The starting design is an 85-residue minibinder that lays a face of beta strands against its target, the immunity protein Imm1 from Actinomycetes.

Target sequence: MDDYRSRLRQVLDAHSAEVGARLRFIADAVTDDVRGVVLDVFTDQDGEGSFNVWARFDGPDFFALNKPIDAHRHLFGVVHGAEGWEPDVPFLPRSADQDVLVDTVADWLRAVWGEHVRGGTTTGWEVDSPDGLGTDLPRPLTHD

Starting design: DPKIKGRVRIYARKDGDNLALKVKLTDDNKAITFYFLKIDKDGKILEAETHPLEDNAKVMSKEQLQDVIKEAKVTEPGIYSLTLN

Co-folded model of the target and the binder:
Amino acid sequence: MDDYRSRLRQVLDAHSAEVGARLRFIADAVTDDVRGVVLDVFTDQDGEGSFNVWARFDGPDFFALNKPIDAHRHLFGVVHGAEGWEPDVPFLPRSADQDVLVDTVADWLRAVWGEHVRGGTTTGWEVDSPDGLGTDLPRPLTHD
Amino acid sequence: DPKIKGRVRIYARKDGDNLALKVKLTDDNKAITFYFLKIDKDGKILEAETHPLEDNAKVMSKEQLQDVIKEAKVTEPGIYSLTLN
């Protein structure tokens, strides 16, 4: 278990600067109509350890509200390349469930947000799992 | 439009009198396409954005998306699942 979390976190940490820049752009794009910013963690349906992270503005007129950040909303994603997953995140072991994956990603997103966004926003931010996974989601980031 | 096999999960949220949907297609090659949709109360697609995550991801047409929404009976906020055979 600790080996999986540690290996996943190591891969995620290699992407922190790129994701942090996207979060900074999103934070700067917040308008008065934005009620909150949500980072959604989507897992794969087979439970193998693949996932995607998307940002969205919460508020009225979802499409219009999110248009300004469309190019920055896909924060992280695992795809099938010719030689396997890209990025090469660890497979989820049979002894673990997707809650561990989601919690690890959420911990990482909090750290990236803290380094690149905290102190520069008045809007509430949270990490959520649309599939209802993780042990403490949705998790507010502005209360850390 | 080519027939697409795979699994669809739909996440619906209220957006005024409409619904805002996020649709995740995992096709039979395990490639993923996300769709962001706005639908009216009758299930008609008003706006759509298509985001294939891989070059070989299979992409549903607007007509296929419309059929999926109707078959899954997306009428209120919630999570919906559908298998495409």
């Amino acid at each position: 278990m600790d080996d999986y979390r540690s290996r996943l976190r190591q891969v995620l940490d290699a992407h922190s600067a790129e994701v942090g820049a996207r979060l900074r752009f999103i934070a700067d794009a917040v308008t008065d109509d934005v009620r909150g910013v949500v980072l959604d963690v989507f897992t794969d349906q087979d439970g193998e350890g693949s996932f995607n992270v998307w940002a969205r503005f919460d508020g009225p007129d979802f499409f219009a509200l999110n248009k300004p950040i469309d190019a920055h909303r896909h924060l992280f994603g695992v795809v099938h390349g010719a030689e396997g997953w890209e990025p090469d995140v660890p497979f989820l072991p049979r002894s673990a469930d997707q809650d561990v994956l989601v919690d690890t990603v959420a911990d990482w997103l909090r750290a990236v947000w803290g380094e690149h966004v905290r102190g520069g926003t008045t809007t509430g931010w949270e990490v959520d799992s649309p599939d209802g996974l993780g042990t403490d989601l949705p998790r507010p980031l502005t209360h850390d | 439009d080519p027939k697409i096999k795979g699994r669809v999960r739909i996440y619906a949220r209220k957006d005024g009198d409409n619904l805002a949907l996020k649709v995740k297609l995992t096709d039979d090659n395990k490639a993923i396409t996300f769709y962001f949709l706005k639908i009216d109360k009758d299930g008609k697609i008003l706006e759509a954005e298509t985001h294939p995550l891989e070059d070989n991801a299979k992409v549903m047409s607007k007509e296929q998306l419309q059929d999926v929404i109707k078959e899954a009976k997306v009428t209120e906020p919630g999570i919906y699942s559908l298998t495409l055979n």

The binder's Tyr11, Phe34 and Phe36 rest on an aromatic surface that includes the target's Phe42, Trp54 and Phe63. Binder Arg7 and Arg9 form salt bridges with target Asp46 and Asp131, while a binder loop carrying Leu53 and Glu54 reaches the target's His74, Val79 and His80. Every structure and every change in binding described here comes from computational prediction, with nothing measured.

## Candidate 1: Ala20Leu

Ala20, on the binder's second strand, touches Phe62 in a target helix. With leucine there, predicted affinity rises, and this becomes the running best. Leu20 reaches both Phe62 and Phe63, so the longer side chain probably buries more hydrophobic surface, though nearby polar contacts also shift.

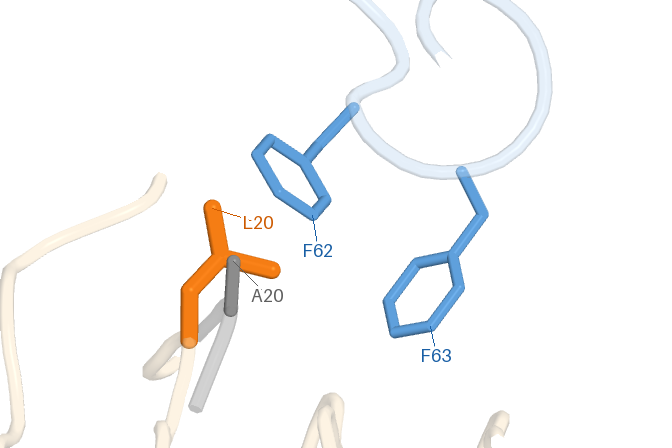
Ala20Leu beside Phe62 and Phe63, with the old side chain gray, the new one orange and target residues blue. Each close-up shows one of several predicted models, with close polar atoms joined by dashes; the text counts only contacts that most of the models share.

## Candidate 2: Arg7Lys and Glu54Gln

In the running best, Arg7 lies against target Gln45 and pairs with Asp46, while Glu54 touches target Val79. Predicted affinity rises, and both edits are carried forward. Lys7 keeps the salt bridge, and Gln54 hydrogen-bonds to the backbone of target His80. Glutamate makes that bond in the starting design too, so the contacts do not clearly explain the gain.

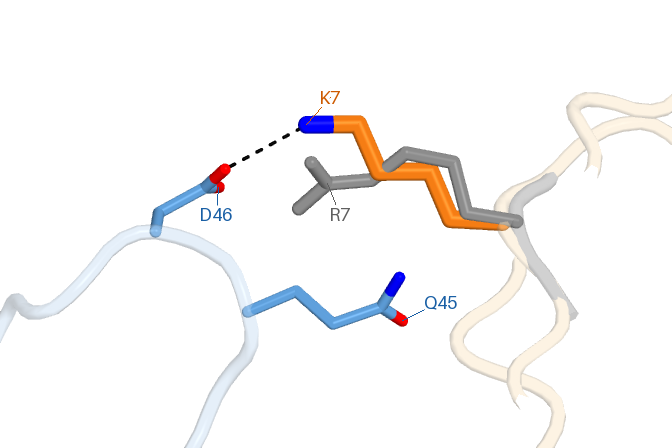
Arg7Lys with target Gln45 and Asp46.

## Candidate 3: Tyr11Leu

Tyr11, on the first strand, nestles against target Phe42, Pro130 and Asp131 and hydrogen-bonds to the aspartate. Predicted affinity falls sharply with leucine, so tyrosine stays. Leu11 still touches Phe42 and Pro130 but loses Asp131, suggesting that hydrophobic contact alone cannot replace the ring and its hydroxyl.

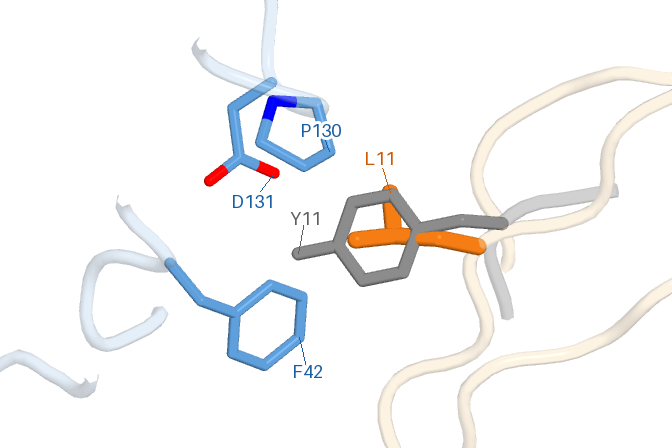
Tyr11Leu with target Phe42, Pro130 and Asp131.

## Candidate 4: Tyr11Val and Ile79Val

Valine replaces both the same tyrosine and the binder's Ile79, which only grazes target Pro130 and Asp131. The result is a large fall in predicted affinity. Position 79 remains marginal, while Val11, like leucine, keeps Phe42 and Pro130 without Asp131. Losing tyrosine is the likelier cause, although the second edit may contribute.

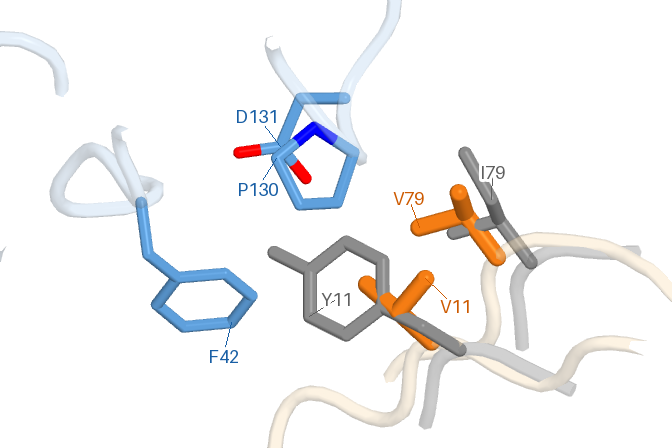
Tyr11Val and Ile79Val with target Phe42, Pro130 and Asp131.

## Candidate 5: Phe36Tyr and His51Asn

Phe36, on the third strand, sits among target Trp54, Phe63 and Arg73, and His51, on the fourth, also meets Trp54. Predicted affinity falls steeply, and the binder cannot be placed reliably. A buried hydroxyl or the loss of a ring beside Trp54 could each be costly, but the two effects cannot be separated.

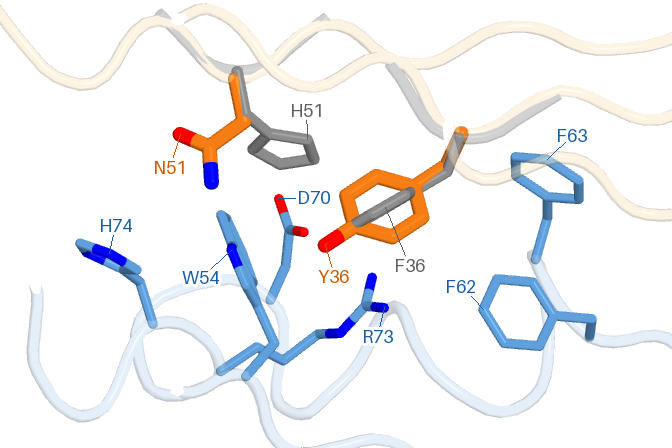
Phe36Tyr and His51Asn, overlaid on the earlier pose, with target Trp54, Phe62, Phe63, Asp70, Arg73 and His74.

## Candidate 6: Tyr11Gly and Leu53Glu

Tyr11 spans target Phe42, Pro130 and Asp131, and the loop residue Leu53 now leans on target Trp54 and His74. Changing both makes predicted affinity fall a long way, leaving the binding arrangement uncertain. Glycine removes a side chain that already appears important, and glutamate may add a penalty by bringing charge to a hydrophobic contact.

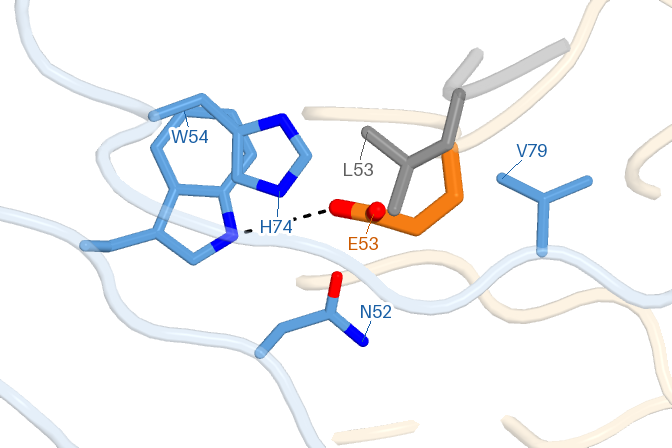
Leu53Glu with target Asn52, Trp54, His74 and Val79.

## Candidate 7: Leu20Phe and Leu53Phe

Two leucines become aromatic: Leu20, against target Phe62, and Leu53, against target Trp54 and His74. Predicted affinity falls greatly, and no dependable pose emerges. One or both sites may lack room for a rigid ring, even though the neighbors are aromatic themselves.

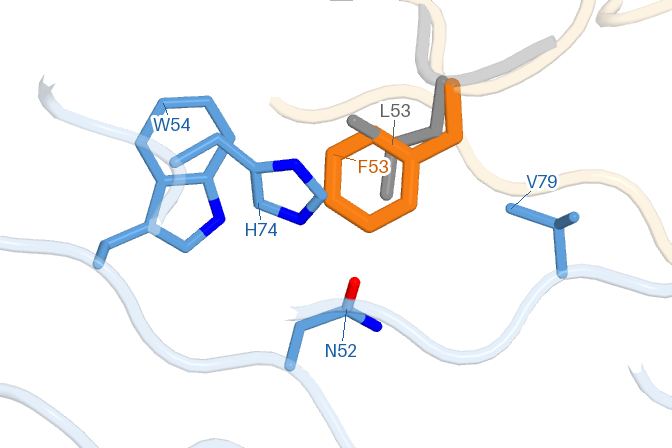
Leu53Phe, overlaid on the earlier pose, with target Asn52, Trp54, His74 and Val79.

## Candidate 8: Lys30Ile and Phe34Trp

On the third strand, Lys30 touches target His80, and Phe34 contacts target Phe42, Asn52 and Trp54. This pair brings a sharp fall in predicted affinity. Ile30 finds no consistent partner, and Trp34 keeps Phe42 but trades Asn52 and Trp54 for Pro130 and Asp131. The larger ring may not fit the original site, though the lost His80 contact could matter too.

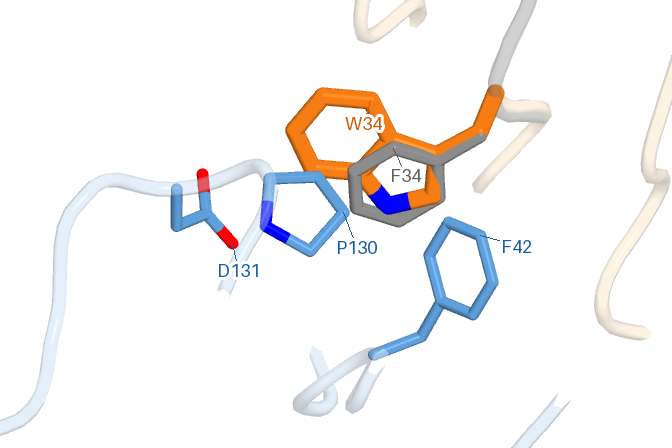
Phe34Trp with target Phe42, Pro130 and Asp131, the old binder overlaid on the new pose.

## Candidate 9: Arg9Leu

Arg9, on the first strand, lies along target Gln45 and forms a salt bridge with Asp131. Predicted affinity falls, and the edit is dropped. Leu9 retains only Gln45, and binder Lys7 also loses its bridge to target Asp46. A new bridge from binder Lys24 to target Asp44 apparently does not make up for them.

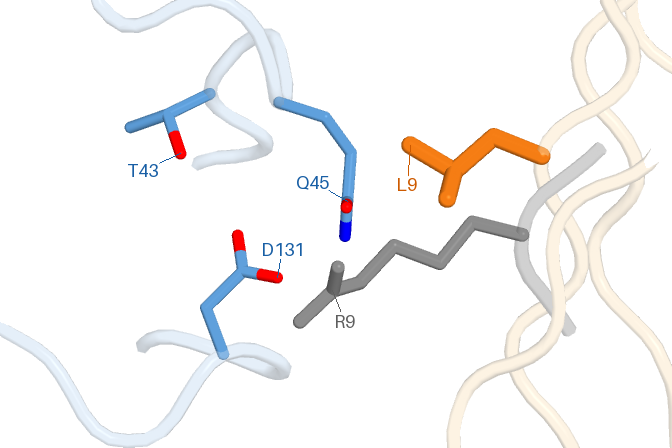
Arg9Leu with target Thr43, Gln45 and Asp131.

## Candidate 10: Lys7Ile and Phe34Ile

Isoleucine replaces Lys7, the partner of target Asp46, and Phe34, which covers target Phe42, Asn52 and Trp54. Predicted affinity falls heavily. Ile7 merely brushes target Gln45, and Ile34 reaches only Trp54. The missing salt bridge and the thinner packing are both plausible causes.

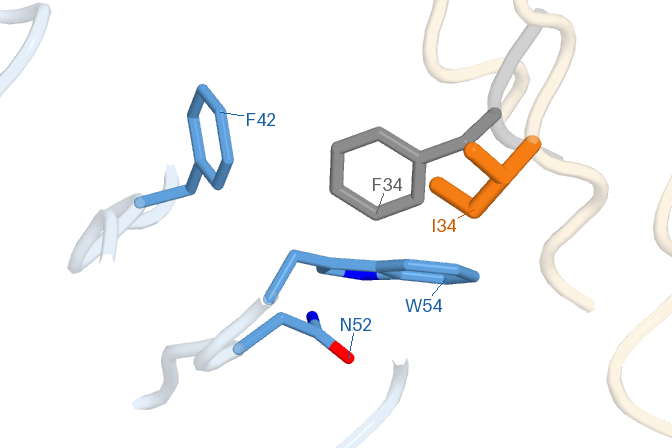
Phe34Ile with target Phe42, Asn52 and Trp54.

## Candidate 11: Lys7Arg

Lys7, paired with target Asp46, returns to arginine. Predicted affinity is about the same, so candidate 2 remains the running best. Arg7 makes the same bridge, and the apparent equivalence of the two residues suggests that Glu54Gln supplies the gain in candidate 2.

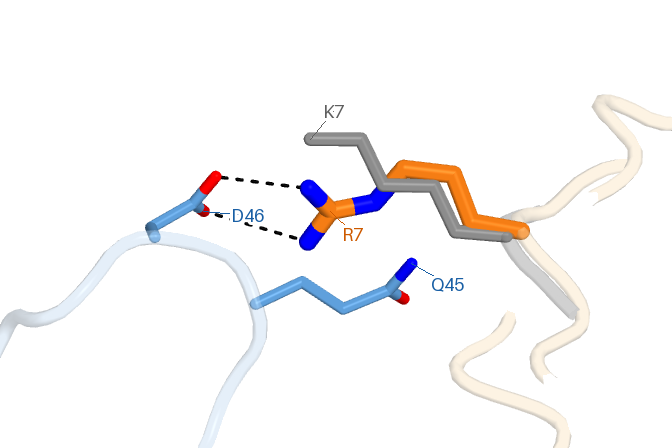
Lys7Arg with target Gln45 and Asp46.

## Candidate 12: Arg9Pro and Leu53Phe

Arg9 engages target Gln45 and Asp131, while Leu53 rests against target Trp54 and His74. With both replaced, predicted affinity falls far below the running best. The binder sits differently: Pro9 has no lasting contact, and Phe53 moves to target Phe42, Thr43, Asp44, Ser50, Phe51 and Asn52. Proline removes a charge and may distort the strand, and the larger ring may not suit leucine's site.

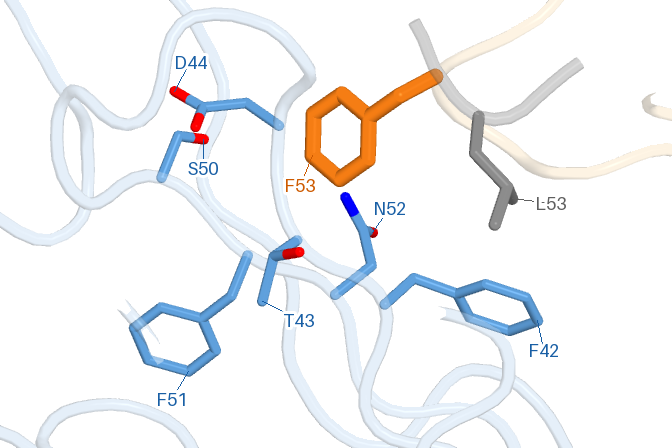
Leu53Phe with target Phe42, Thr43, Asp44, Ser50, Phe51 and Asn52, the old binder overlaid on the new pose.

## Candidate 13: Glu47His and Ser81Asp

Glu47, on the fourth strand, touches target Phe63 and lies near the similarly charged Asp61. Ser81, on the fifth, scarcely reaches target Gln45. Predicted affinity rises, and both edits join the running best. His47 keeps Phe63 without the acidic pairing, and Asp81 hydrogen-bonds to Gln45. Reduced repulsion, the new bond or both could be responsible.

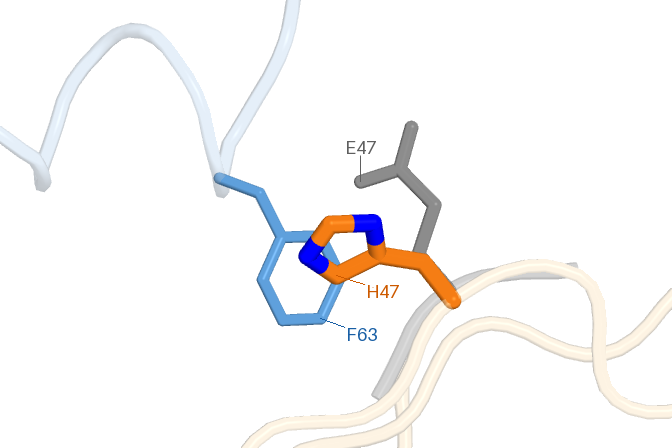
Glu47His with target Phe63.

## Candidate 14: Lys22Thr

Lys22, on the second strand, contacts target Phe42 and forms a salt bridge with Asp40, but also approaches the positive Arg56. Threonine gives a rise in predicted affinity and is kept. Thr22 still meets Phe42, and binder Arg13 settles against target Arg56. Easing a crowd of positive charges seems to be worth more here than the salt bridge.

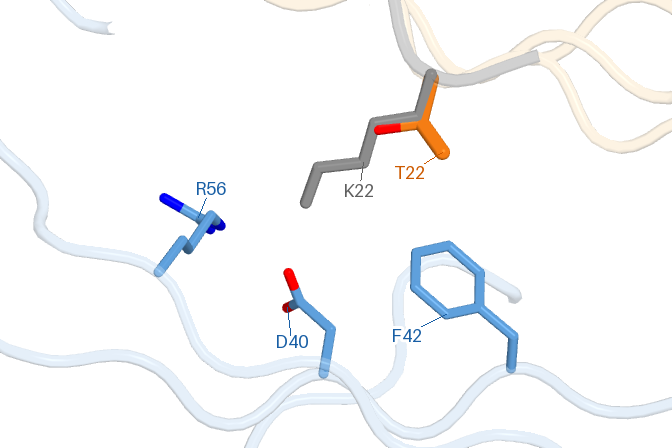
Lys22Thr with target Asp40, Phe42 and Arg56.

## Candidate 15: Arg9Lys

Lysine takes the place of Arg9 beside target Gln45 and Asp131. Predicted affinity holds roughly steady, and the running best keeps arginine. Lys9 preserves both the Gln45 contact and the salt bridge. Set beside the leucine result, this points to positive charge as the useful feature.

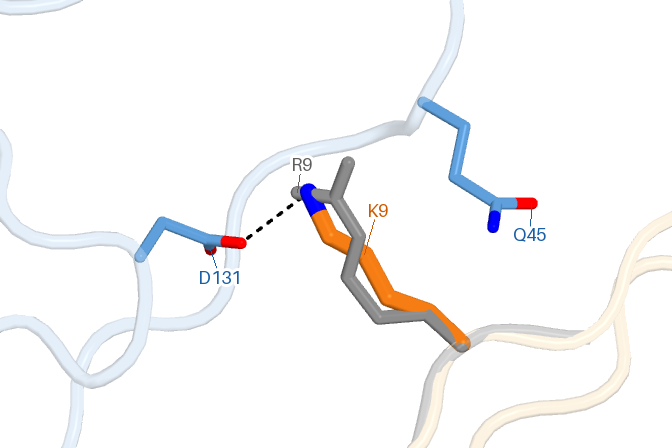
Arg9Lys with target Gln45 and Asp131.

## Candidate 16: Lys7Arg

Lys7, still bridged to target Asp46, becomes arginine in the background of candidate 14. There is no appreciable change in predicted affinity, so lysine stays. Arg7 keeps the bridge and adds a contact with target Gln45, which appears to count for little.

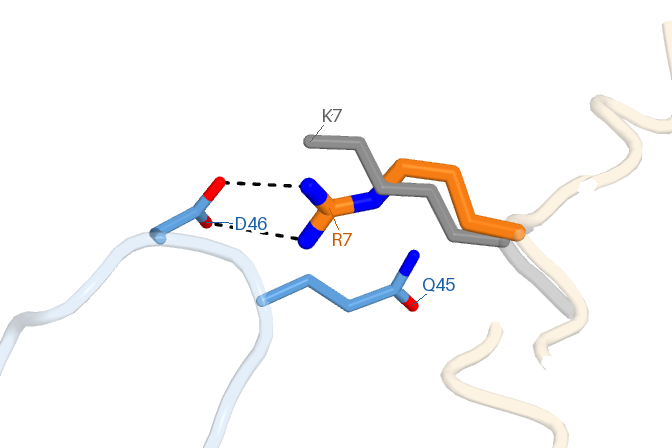
Lys7Arg beside target Gln45 and Asp46.

## Candidate 17: Phe34Lys and Glu49Tyr

Phe34 lies across target Phe42, Asn52 and Trp54, and Glu49, on the fourth strand, touches target Phe63 near the acidic Asp70. Predicted affinity falls steeply, and the modelled placement is too uncertain to interpret. Putting a charge into the aromatic patch is a likely cost, although the tyrosine's effect is unknown.

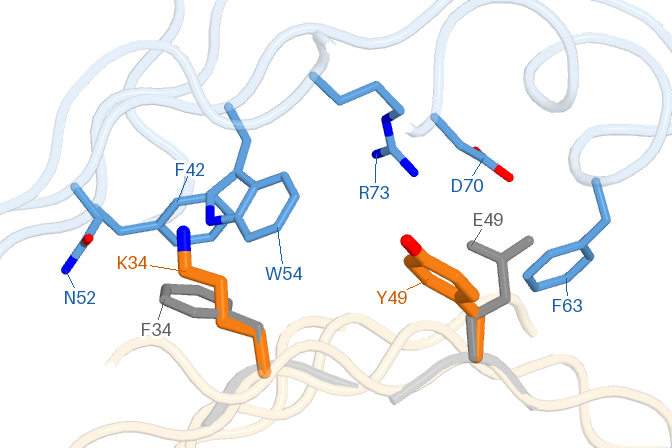
Phe34Lys and Glu49Tyr, overlaid on the earlier pose, with target Phe42, Asn52, Trp54, Phe63, Asp70 and Arg73.

## The final design

Candidate 14 is the overall best, carrying Arg7Lys, Ala20Leu, Lys22Thr, Glu47His, Glu54Gln and Ser81Asp. Its predicted affinity is far above that of the start, and its interface is modelled with confidence.

Final design: DPKIKGKVRIYARKDGDNLLLTVKLTDDNKAITFYFLKIDKDGKILHAETHPLQDNAKVMSKEQLQDVIKEAKVTEPGIYDLTLN

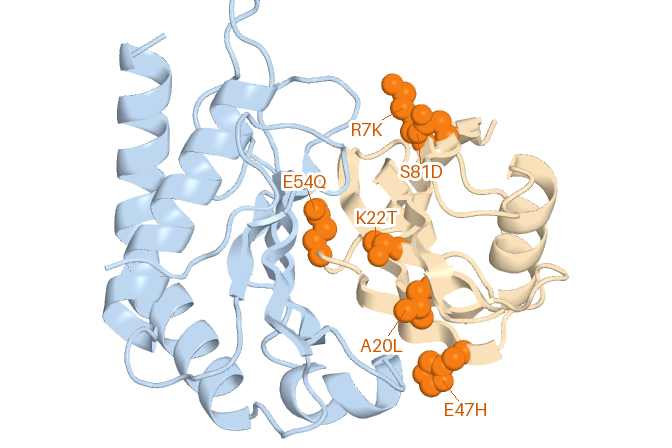
The final complex, with the target pale blue, the binder pale orange and side chains that differ from the start as orange spheres.

The predictions favor a binder with an aromatic center: Tyr11 against target Phe42, Pro130 and Asp131, and Phe34 and Phe36 around target Trp54. The case for tyrosine is the most direct, since the phenylalanines change only alongside other edits. Binder positions 7 and 9 suit either lysine or arginine, facing target Asp46 and Asp131.

Around that center, the predictions favor leucine at binder position 20 against target Phe62, threonine over lysine at 22, and probably glutamine at 54. Binder His47 and Asp81 are favored as a pair. The changes to avoid are shrinking Tyr11, removing the charge at position 9 and, on the weaker evidence of paired edits, replacing Phe34, Phe36 or Leu53.